# A helical minibinder against a type IV pilin

The surface covered by the binder consisted of one face of a helix and the neighbouring loops and strand on the type IV pilin protein of Alkalimarinus sediminis. The binder was a helical miniprotein of 78 residues.

Target sequence: MAYPSYTSHVNKTYRADAQADLLAAAQAAERFYTANFTYSGFSLGTAATDEYVNWSPSDGSSAKKRYTLTVVTATANTYTLRAIPTGGQTGDGAIEVDADGSRRWNPANDSTAAAGQTYW

Starting binder sequence: DMEKIYKKFVKKLRKVMKMKKSPEEKKKILHELKVRAKEELVKEFKKKGMKKELKKEVVKYLEKLLREYRKFRRKLVQ

This is the structural model for those sequences.
Amino acid sequence: MAYPSYTSHVNKTYRADAQADLLAAAQAAERFYTANFTYSGFSLGTAATDEYVNWSPSDGSSAKKRYTLTVVTATANTYTLRAIPTGGQTGDGAIEVDADGSRRWNPANDSTAAAGQTYW
Amino acid sequence: DMEKIYKKFVKKLRKVMKMKKSPEEKKKILHELKVRAKEELVKEFKKKGMKKELKKEVVKYLEKLLREYRKFRRKLVQ
Repeated sequence: MAYPSYTSHVNKTYRADAQADLLAAAQAAERFYTANFTYSGFSLGTAATDEYVNWSPSDGSSAKKRYTLTVVTATANTYTLRAIPTGGQTGDGAIEVDADGSRRWNPANDSTAAAGQTYW
Repeated sequence: DMEKIYKKFVKKLRKVMKMKKSPEEKKKILHELKVRAKEELVKEFKKKGMKKELKKEVVKYLEKLLREYRKFRRKLVQ
């Protein structure tokens, strides 16, 4: 068993924050659906019409973000949300959550977790 | 009627879990069932005139439906 480094521990902490923020964004998507009866048009950002912020950790400033949250797709009946690592988190791999309940992480790819190694 | 839609949905979820199909095929079927049940609930709400007092009930059933869907979906990844 290897002793985790300080950098590995910090990355894991921010990844856990991003996972929680993605789940919150997914809950916002479900609220959007109950109001609109579609996911089409669901959006993330800082505008009044956005349903959740587009950064993580969400309780910090966007200037200090470690992830950018994005809507990869949102249709009448499905969506995919992705957290892309930025700044000091770069290289940690993208995280995704789908409407079908899939929760993926690909530590080898910052751009997509479509072939993710781990389900969280 | 909304209760009937919900109970029918849950029964179908249980049937999918017993099918001789791959986990990936089951995931697809569970999602399709969720989509159809959501559509049925919305259609029932619209059929009853989209009254404000009924919106709370529709939201309740949409939340119950999602909770059950997630419960069965989680079993496929374990």

All structures and outcomes described here came from model predictions, and none was measured in an experiment. Each design was made from, and compared with, the best one so far, called the template. Mutations always refer to the binder, and they were carried forward only when a design became the template. The starting binder could not be placed on the target with confidence.

## Binder helices 2 and 3

With F45M, in helix 2, predicted binding was essentially unchanged. Neither the aromatic ring nor the flexible methionine gave a reliable model of the complex, so no contacts could be compared.

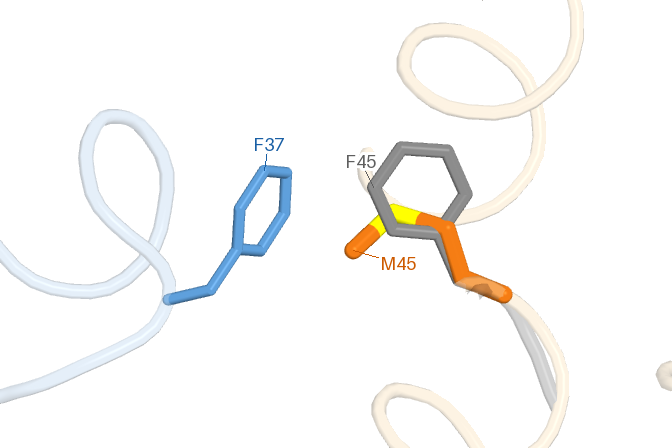
F45M near target Phe37, with the old binder laid onto the new pose; in the close-ups the old side chain is gray, the new one orange and target residues blue. Here and below, any dashes link polar atoms that lie close in one sampled model; the description keeps to bonds found in a majority of the models.

L62Q, in helix 3, underperformed the template in silico. The binding mode remained uncertain, so contacts offered no explanation for the cost of exchanging a hydrophobic side chain for a polar amide.

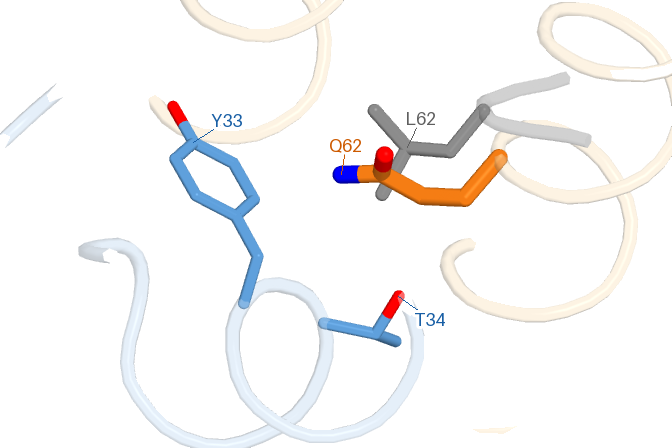
L62Q, shown with target Tyr33 and Thr34.

The helix 3 mutation K55R was predicted to bind far more tightly and became the template. The binder now had a well-defined position, in which Arg55 donated a hydrogen bond to the backbone of target Ala35 and lay against target Phe37. Lysine and arginine carry the same charge, so the gain probably came from the flat guanidinium group, which can both bond to a carbonyl and rest on an aromatic ring.

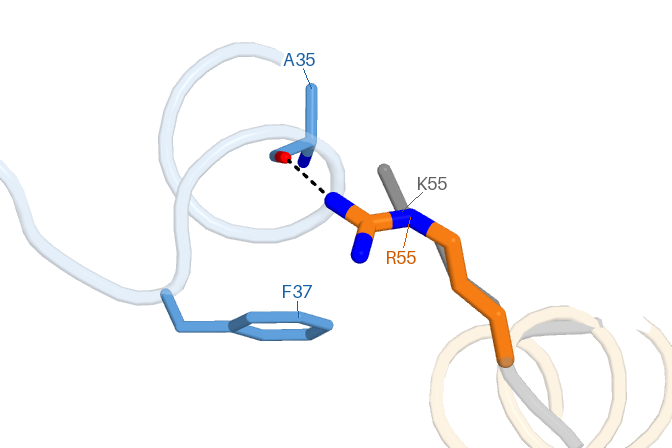
K55R with target Ala35 and Phe37, the old binder laid onto the new pose.

## The target helix and its flanking loops

Predicted binding was weaker with K38A, in helix 2. Lys38 had formed a salt bridge with target Glu30, rested against target Tyr33 and hydrogen-bonded to target Tyr39, whereas alanine kept only the Tyr33 contact. Binder Lys34 took over both polar partners but gave up its bond to the backbone of target Ala99. Binder Leu62 also lost touch with target Tyr33, and binder Arg70 lost its bond to target Gln27. A neighbouring lysine was apparently an incomplete substitute for a long, basic side chain at position 38.

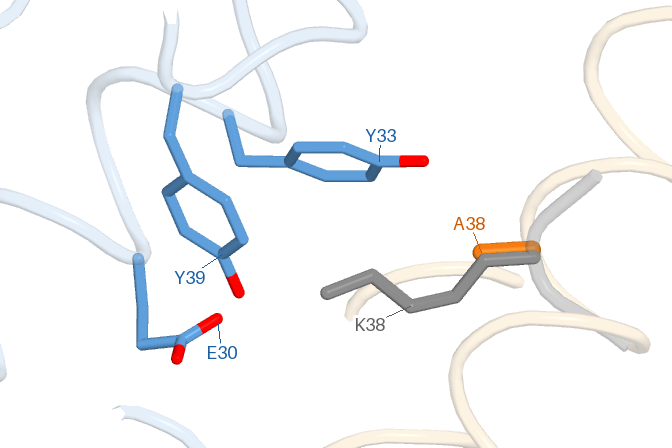
K38A, shown with target Glu30, Tyr33 and Tyr39.

The calculation strongly disfavored L62Y/E63P, both in helix 3. Leu62 had nestled among target Tyr33, Thr34 and Phe37, while Glu63 had no persistent partner. The mutant could not be placed reliably. Tyrosine may have crowded the space occupied by leucine, and proline, which lacks a backbone NH, may have disrupted the helix, but the two effects could not be separated.

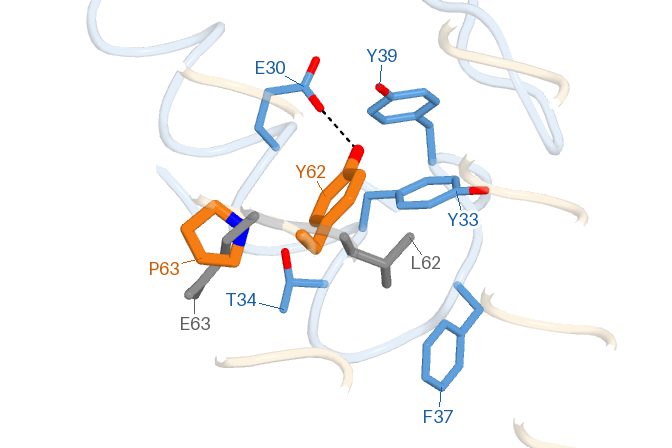
L62Y/E63P, shown with target Glu30, Tyr33, Thr34, Phe37 and Tyr39.

V35P/L66Q, with a mutation in each of helices 2 and 3, was predicted to bind much more weakly. In the template, Val35 lay against target Asn77 and Leu66 against target Glu30, but the mutant had no dependable binding mode. Either a proline within a helix or the loss of leucine's nonpolar surface could have been responsible.

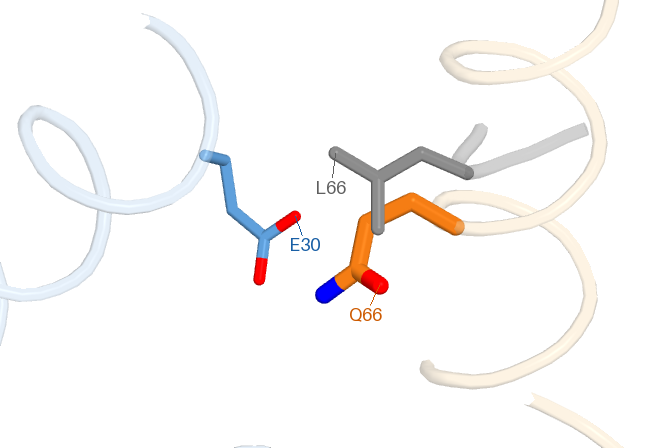
The L66Q mutation beside target Glu30.

E39Q/V59I, again spanning helices 2 and 3, underperformed in silico. Binder Glu39 had touched and hydrogen-bonded to target Asn77, and Val59 had rested on target Thr34. Removing a charge and adding a methylene group are modest changes, yet together they left the binder's position uncertain, and neither could be singled out.

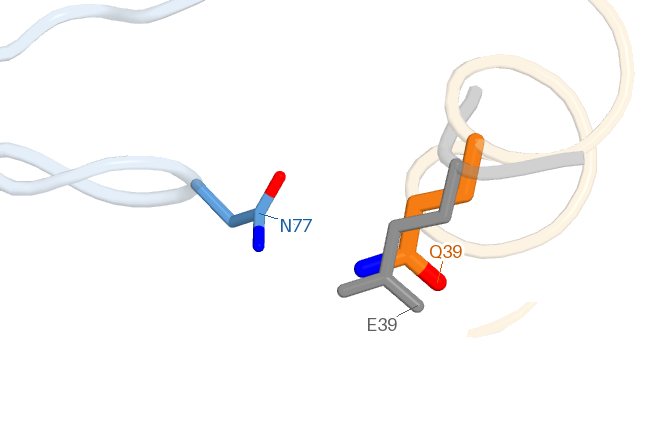
The E39Q mutation beside target Asn77.

For V59I/Y69F, both in helix 3, predicted binding was much weaker. Tyr69 had hydrogen-bonded to the backbone of target Asp100, and phenylalanine lacks the hydroxyl for such a bond. Isoleucine may also have fitted less well than valine against target Thr34. The complex was again poorly defined, and although V59I was shared with the preceding design, it was not tested alone.

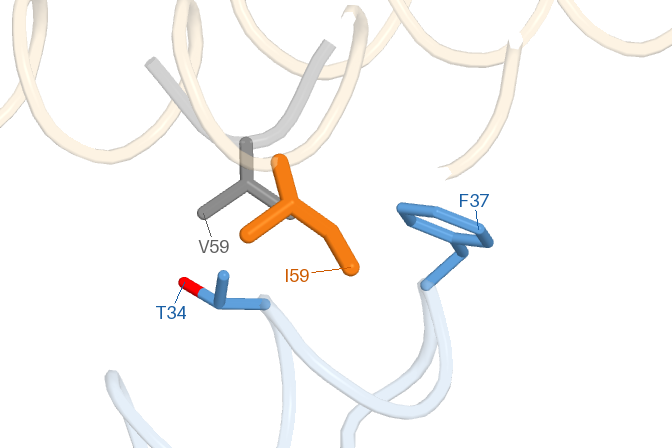
The V59I mutation, shown with target Thr34 and Phe37.

R70Q, further along helix 3, was disfavored by the calculation. Arg70 had hydrogen-bonded to target Gln27, which the new side chain only grazed. Glutamine can form hydrogen bonds, but it probably lacked the reach to do so here.

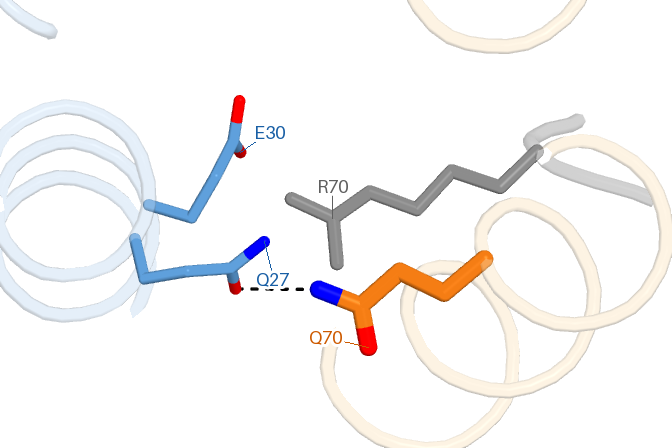
R70Q, shown with target Gln27 and Glu30.

The helix 2 mutation F45E was predicted to bind far more weakly. Phe45 had lain against target Phe37, and with glutamate no reliable complex emerged. A carboxylate is likely a poor partner for that nonpolar ring. The neutral result for methionine was consistent with a preference for hydrophobic residues, although it came from a binder whose position was uncertain.

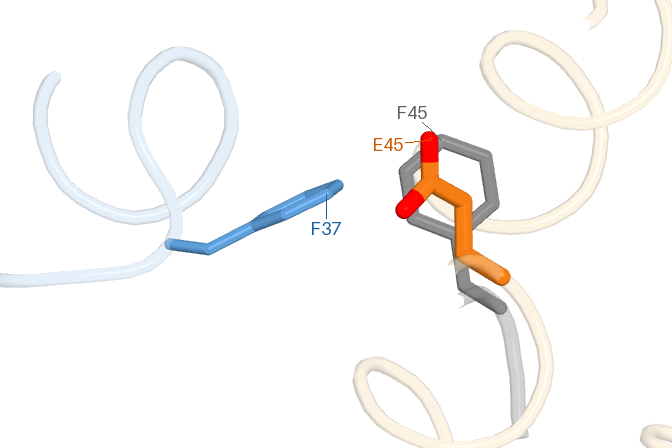
F45E beside target Phe37.

## Target Glu30 and the rim of the site

Predicted binding was stronger with K38R, in helix 2, and this design became the template. Arginine preserved lysine's salt bridge to target Glu30, contact with target Tyr33 and hydrogen bond to target Tyr39, and it also lay against Tyr39. Its broad, planar tip plausibly suited a carboxylate flanked by aromatic rings.

The surrounding contacts shifted as well. Binder Lys34 exchanged its bond to the backbone of target Ala99 for a salt bridge with target Glu30, and binder Val59 reached target Phe37. Binder Leu62 lost contact with target Tyr33, and binder Tyr69 lost its bond to the backbone of target Asp100.

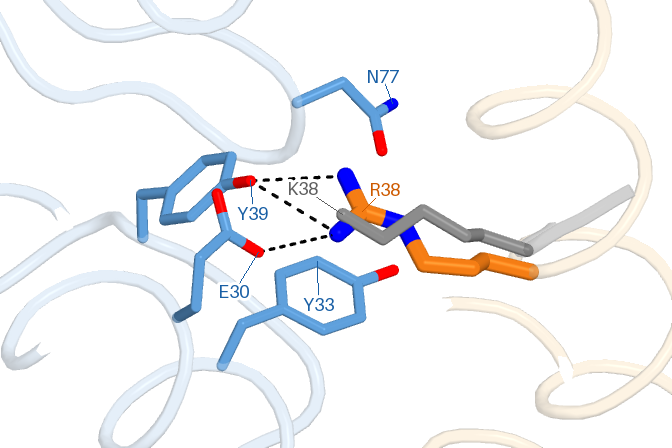
K38R, shown with target Glu30, Tyr33, Tyr39 and Asn77.

R38M, at the same position, underperformed the new template by a wide margin in silico. Arginine's network with target Glu30, Tyr33 and Tyr39 gave way to an uncertain binding mode. Methionine is long but cannot form a salt bridge or donate a side-chain hydrogen bond, which suggested that length alone was insufficient.

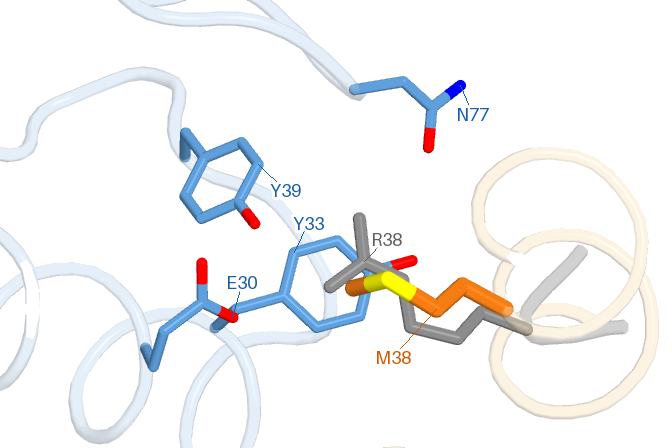
R38M with target Glu30, Tyr33, Tyr39 and Asn77, the variant laid onto the earlier design's pose.

R73Y, near the end of helix 3, left predicted binding about the same and was not retained. Arg73 had only brushed target Asp100 and Gly101, and tyrosine only brushed Gly101. In this template, neither side chain seemed engaged enough to matter.

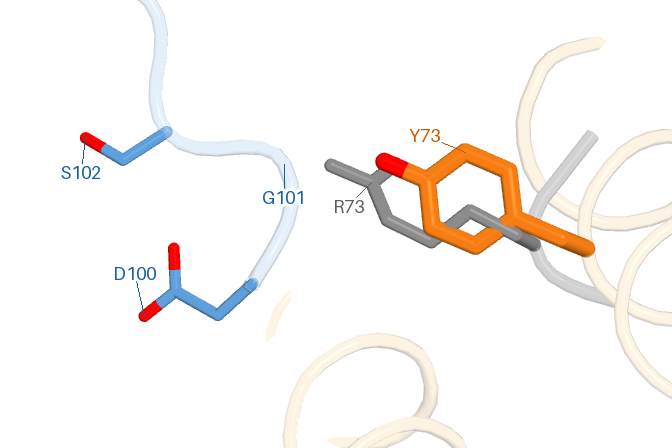
R73Y, shown with target Asp100, Gly101 and Ser102.

Back in helix 2, R38I was strongly disfavored by the calculation. Isoleucine could not reproduce arginine's polar bonds to target Glu30 and Tyr39, and the binder could no longer be placed with confidence. Alanine, methionine and isoleucine had all fallen short of a basic residue, pointing to a need for charge and hydrogen bonding. The two larger ones may also have obstructed the rescue by binder Lys34 seen with alanine, although they were tested on a different template.

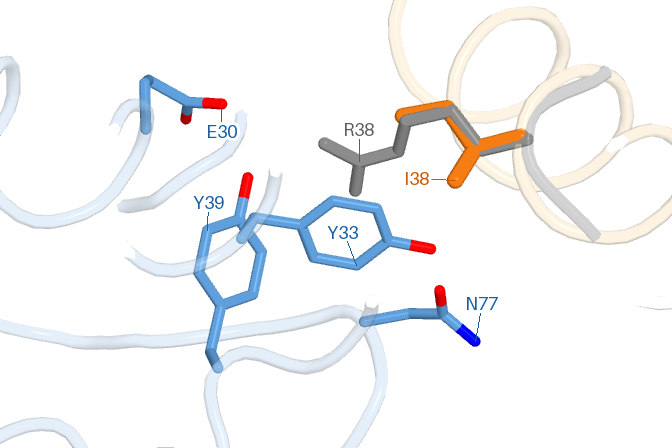
R38I with target Glu30, Tyr33, Tyr39 and Asn77, the variant laid onto the earlier design's pose.

## Around target Ala99, Asp100 and Thr34

H31K/R73N, in helices 2 and 3 respectively, was predicted to bind much more weakly. His31 had rested on target Ala99 and Asp100, whereas Arg73 made only glancing contact with target Asp100 and Gly101. The mutant's position was uncertain. Losing the ring at position 31 was a plausible cause, since position 73 had tolerated tyrosine, but an effect of asparagine could not be excluded.

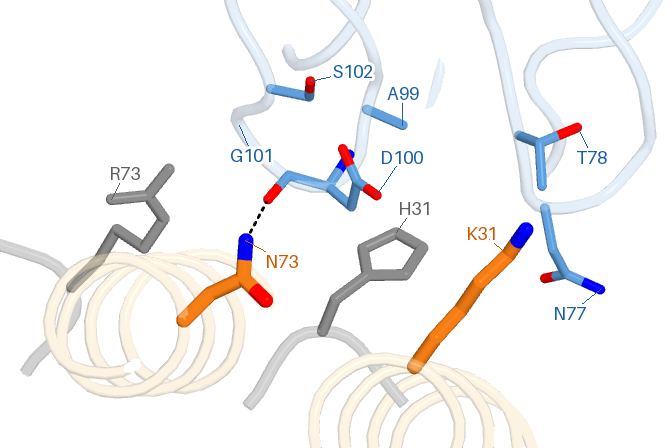
H31K/R73N, shown with target Asn77, Thr78 and Ala99 through Ser102.

The calculation showed no clear preference for or against E63I, in helix 3, so the template stayed. In this template Glu63 touched target Thr34, and isoleucine did the same. The contact evidently did not depend on charge.

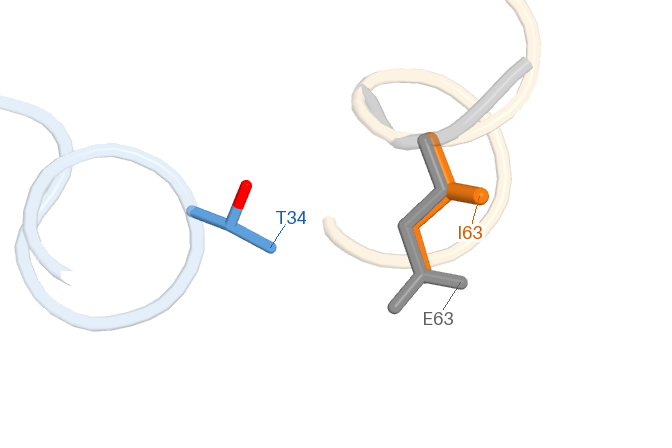
E63I beside target Thr34.

H31F/V42I, both in helix 2, outperformed the template in silico and replaced it. Phe31 kept histidine's contacts with target Ala99 and Asp100 and extended to target Thr78. Ile42 kept valine's contact with target Phe37 and added target Tyr33. Both larger, hydrophobic side chains plausibly fitted the surface more fully, but their contributions were not separated. Elsewhere, binder Arg73 gained a hydrogen bond to the backbone of target Asp100, while binder Lys34 lost its salt bridge to target Glu30 and binder Val59 lost touch with target Phe37.

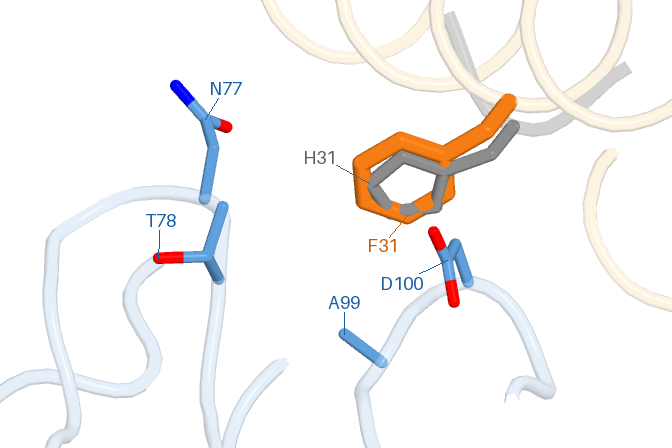
The H31F mutation, shown with target Asn77, Thr78, Ala99 and Asp100.

Predicted binding was stronger with R36M/R73Y, in helices 2 and 3, and both mutations were retained. Neither arginine nor methionine at position 36 made lasting contact with the target. At position 73, arginine's bond to the backbone of target Asp100 was replaced by a tyrosine lying across target Asp100 and Gly101 and hydrogen-bonding to the backbone of target Ser102. Binder Lys34 regained its bond to the backbone of target Ala99, and binder Tyr69 settled against target Asp100. Binder Arg38 no longer lay against target Tyr39 but kept its hydrogen bond to it.

R73Y alone had been neutral in an earlier template. The gain may therefore have depended on H31F/V42I, on an indirect effect of R36M, or on both.

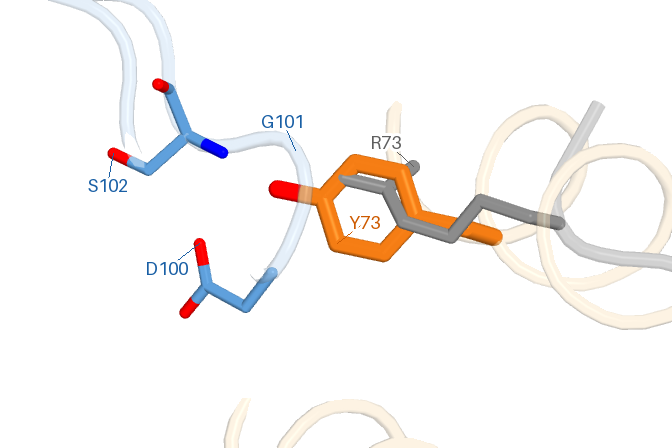
The R73Y mutation, shown with target Asp100, Gly101 and Ser102.

## The whole interface

The best design overall carried H31F/R36M/K38R/V42I/K55R/R73Y. It was predicted to bind far more tightly than the starting binder, and its interface was modelled with confidence.

Final binder sequence: DMEKIYKKFVKKLRKVMKMKKSPEEKKKILFELKVMAREELIKEFKKKGMKKELRKEVVKYLEKLLREYRKFYRKLVQ

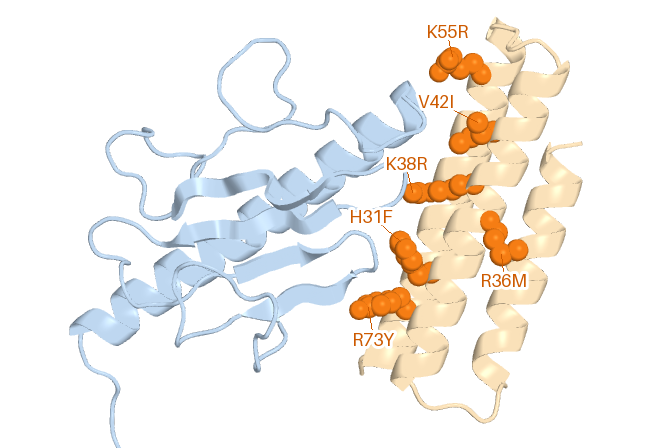
The final complex, with the target in pale blue, the binder in pale orange and the side chains that differ from the start as orange spheres.

The predictions favored arginine at three binder positions. Arg55 bridged the backbone of target Ala35 and the ring of target Phe37, while Arg38 engaged target Glu30, Tyr33 and Tyr39, and both outperformed lysine in silico. Arg70 reached target Gln27, which glutamine scarcely did.

Around target Phe37, the favored design placed the hydrophobic binder residues Ile42, Phe45, Val58 and Leu62. Nearby, binder Leu66 lay against target Glu30 and binder Val35 against target Asn77. The stretch from target Ala99 to Ser102 was covered by binder Phe31, Tyr69 and Tyr73, with the two tyrosines and binder Lys34 hydrogen-bonding to its backbone. This suggested a preference for rings and backbone-binding groups, although the evidence came largely from paired mutations.

The calculations disfavored nonpolar residues at binder position 38, an acid at 45, and glutamine at 62 or 70. Both designs that put proline into an interface helix were also strongly disfavored, though each carried a second mutation.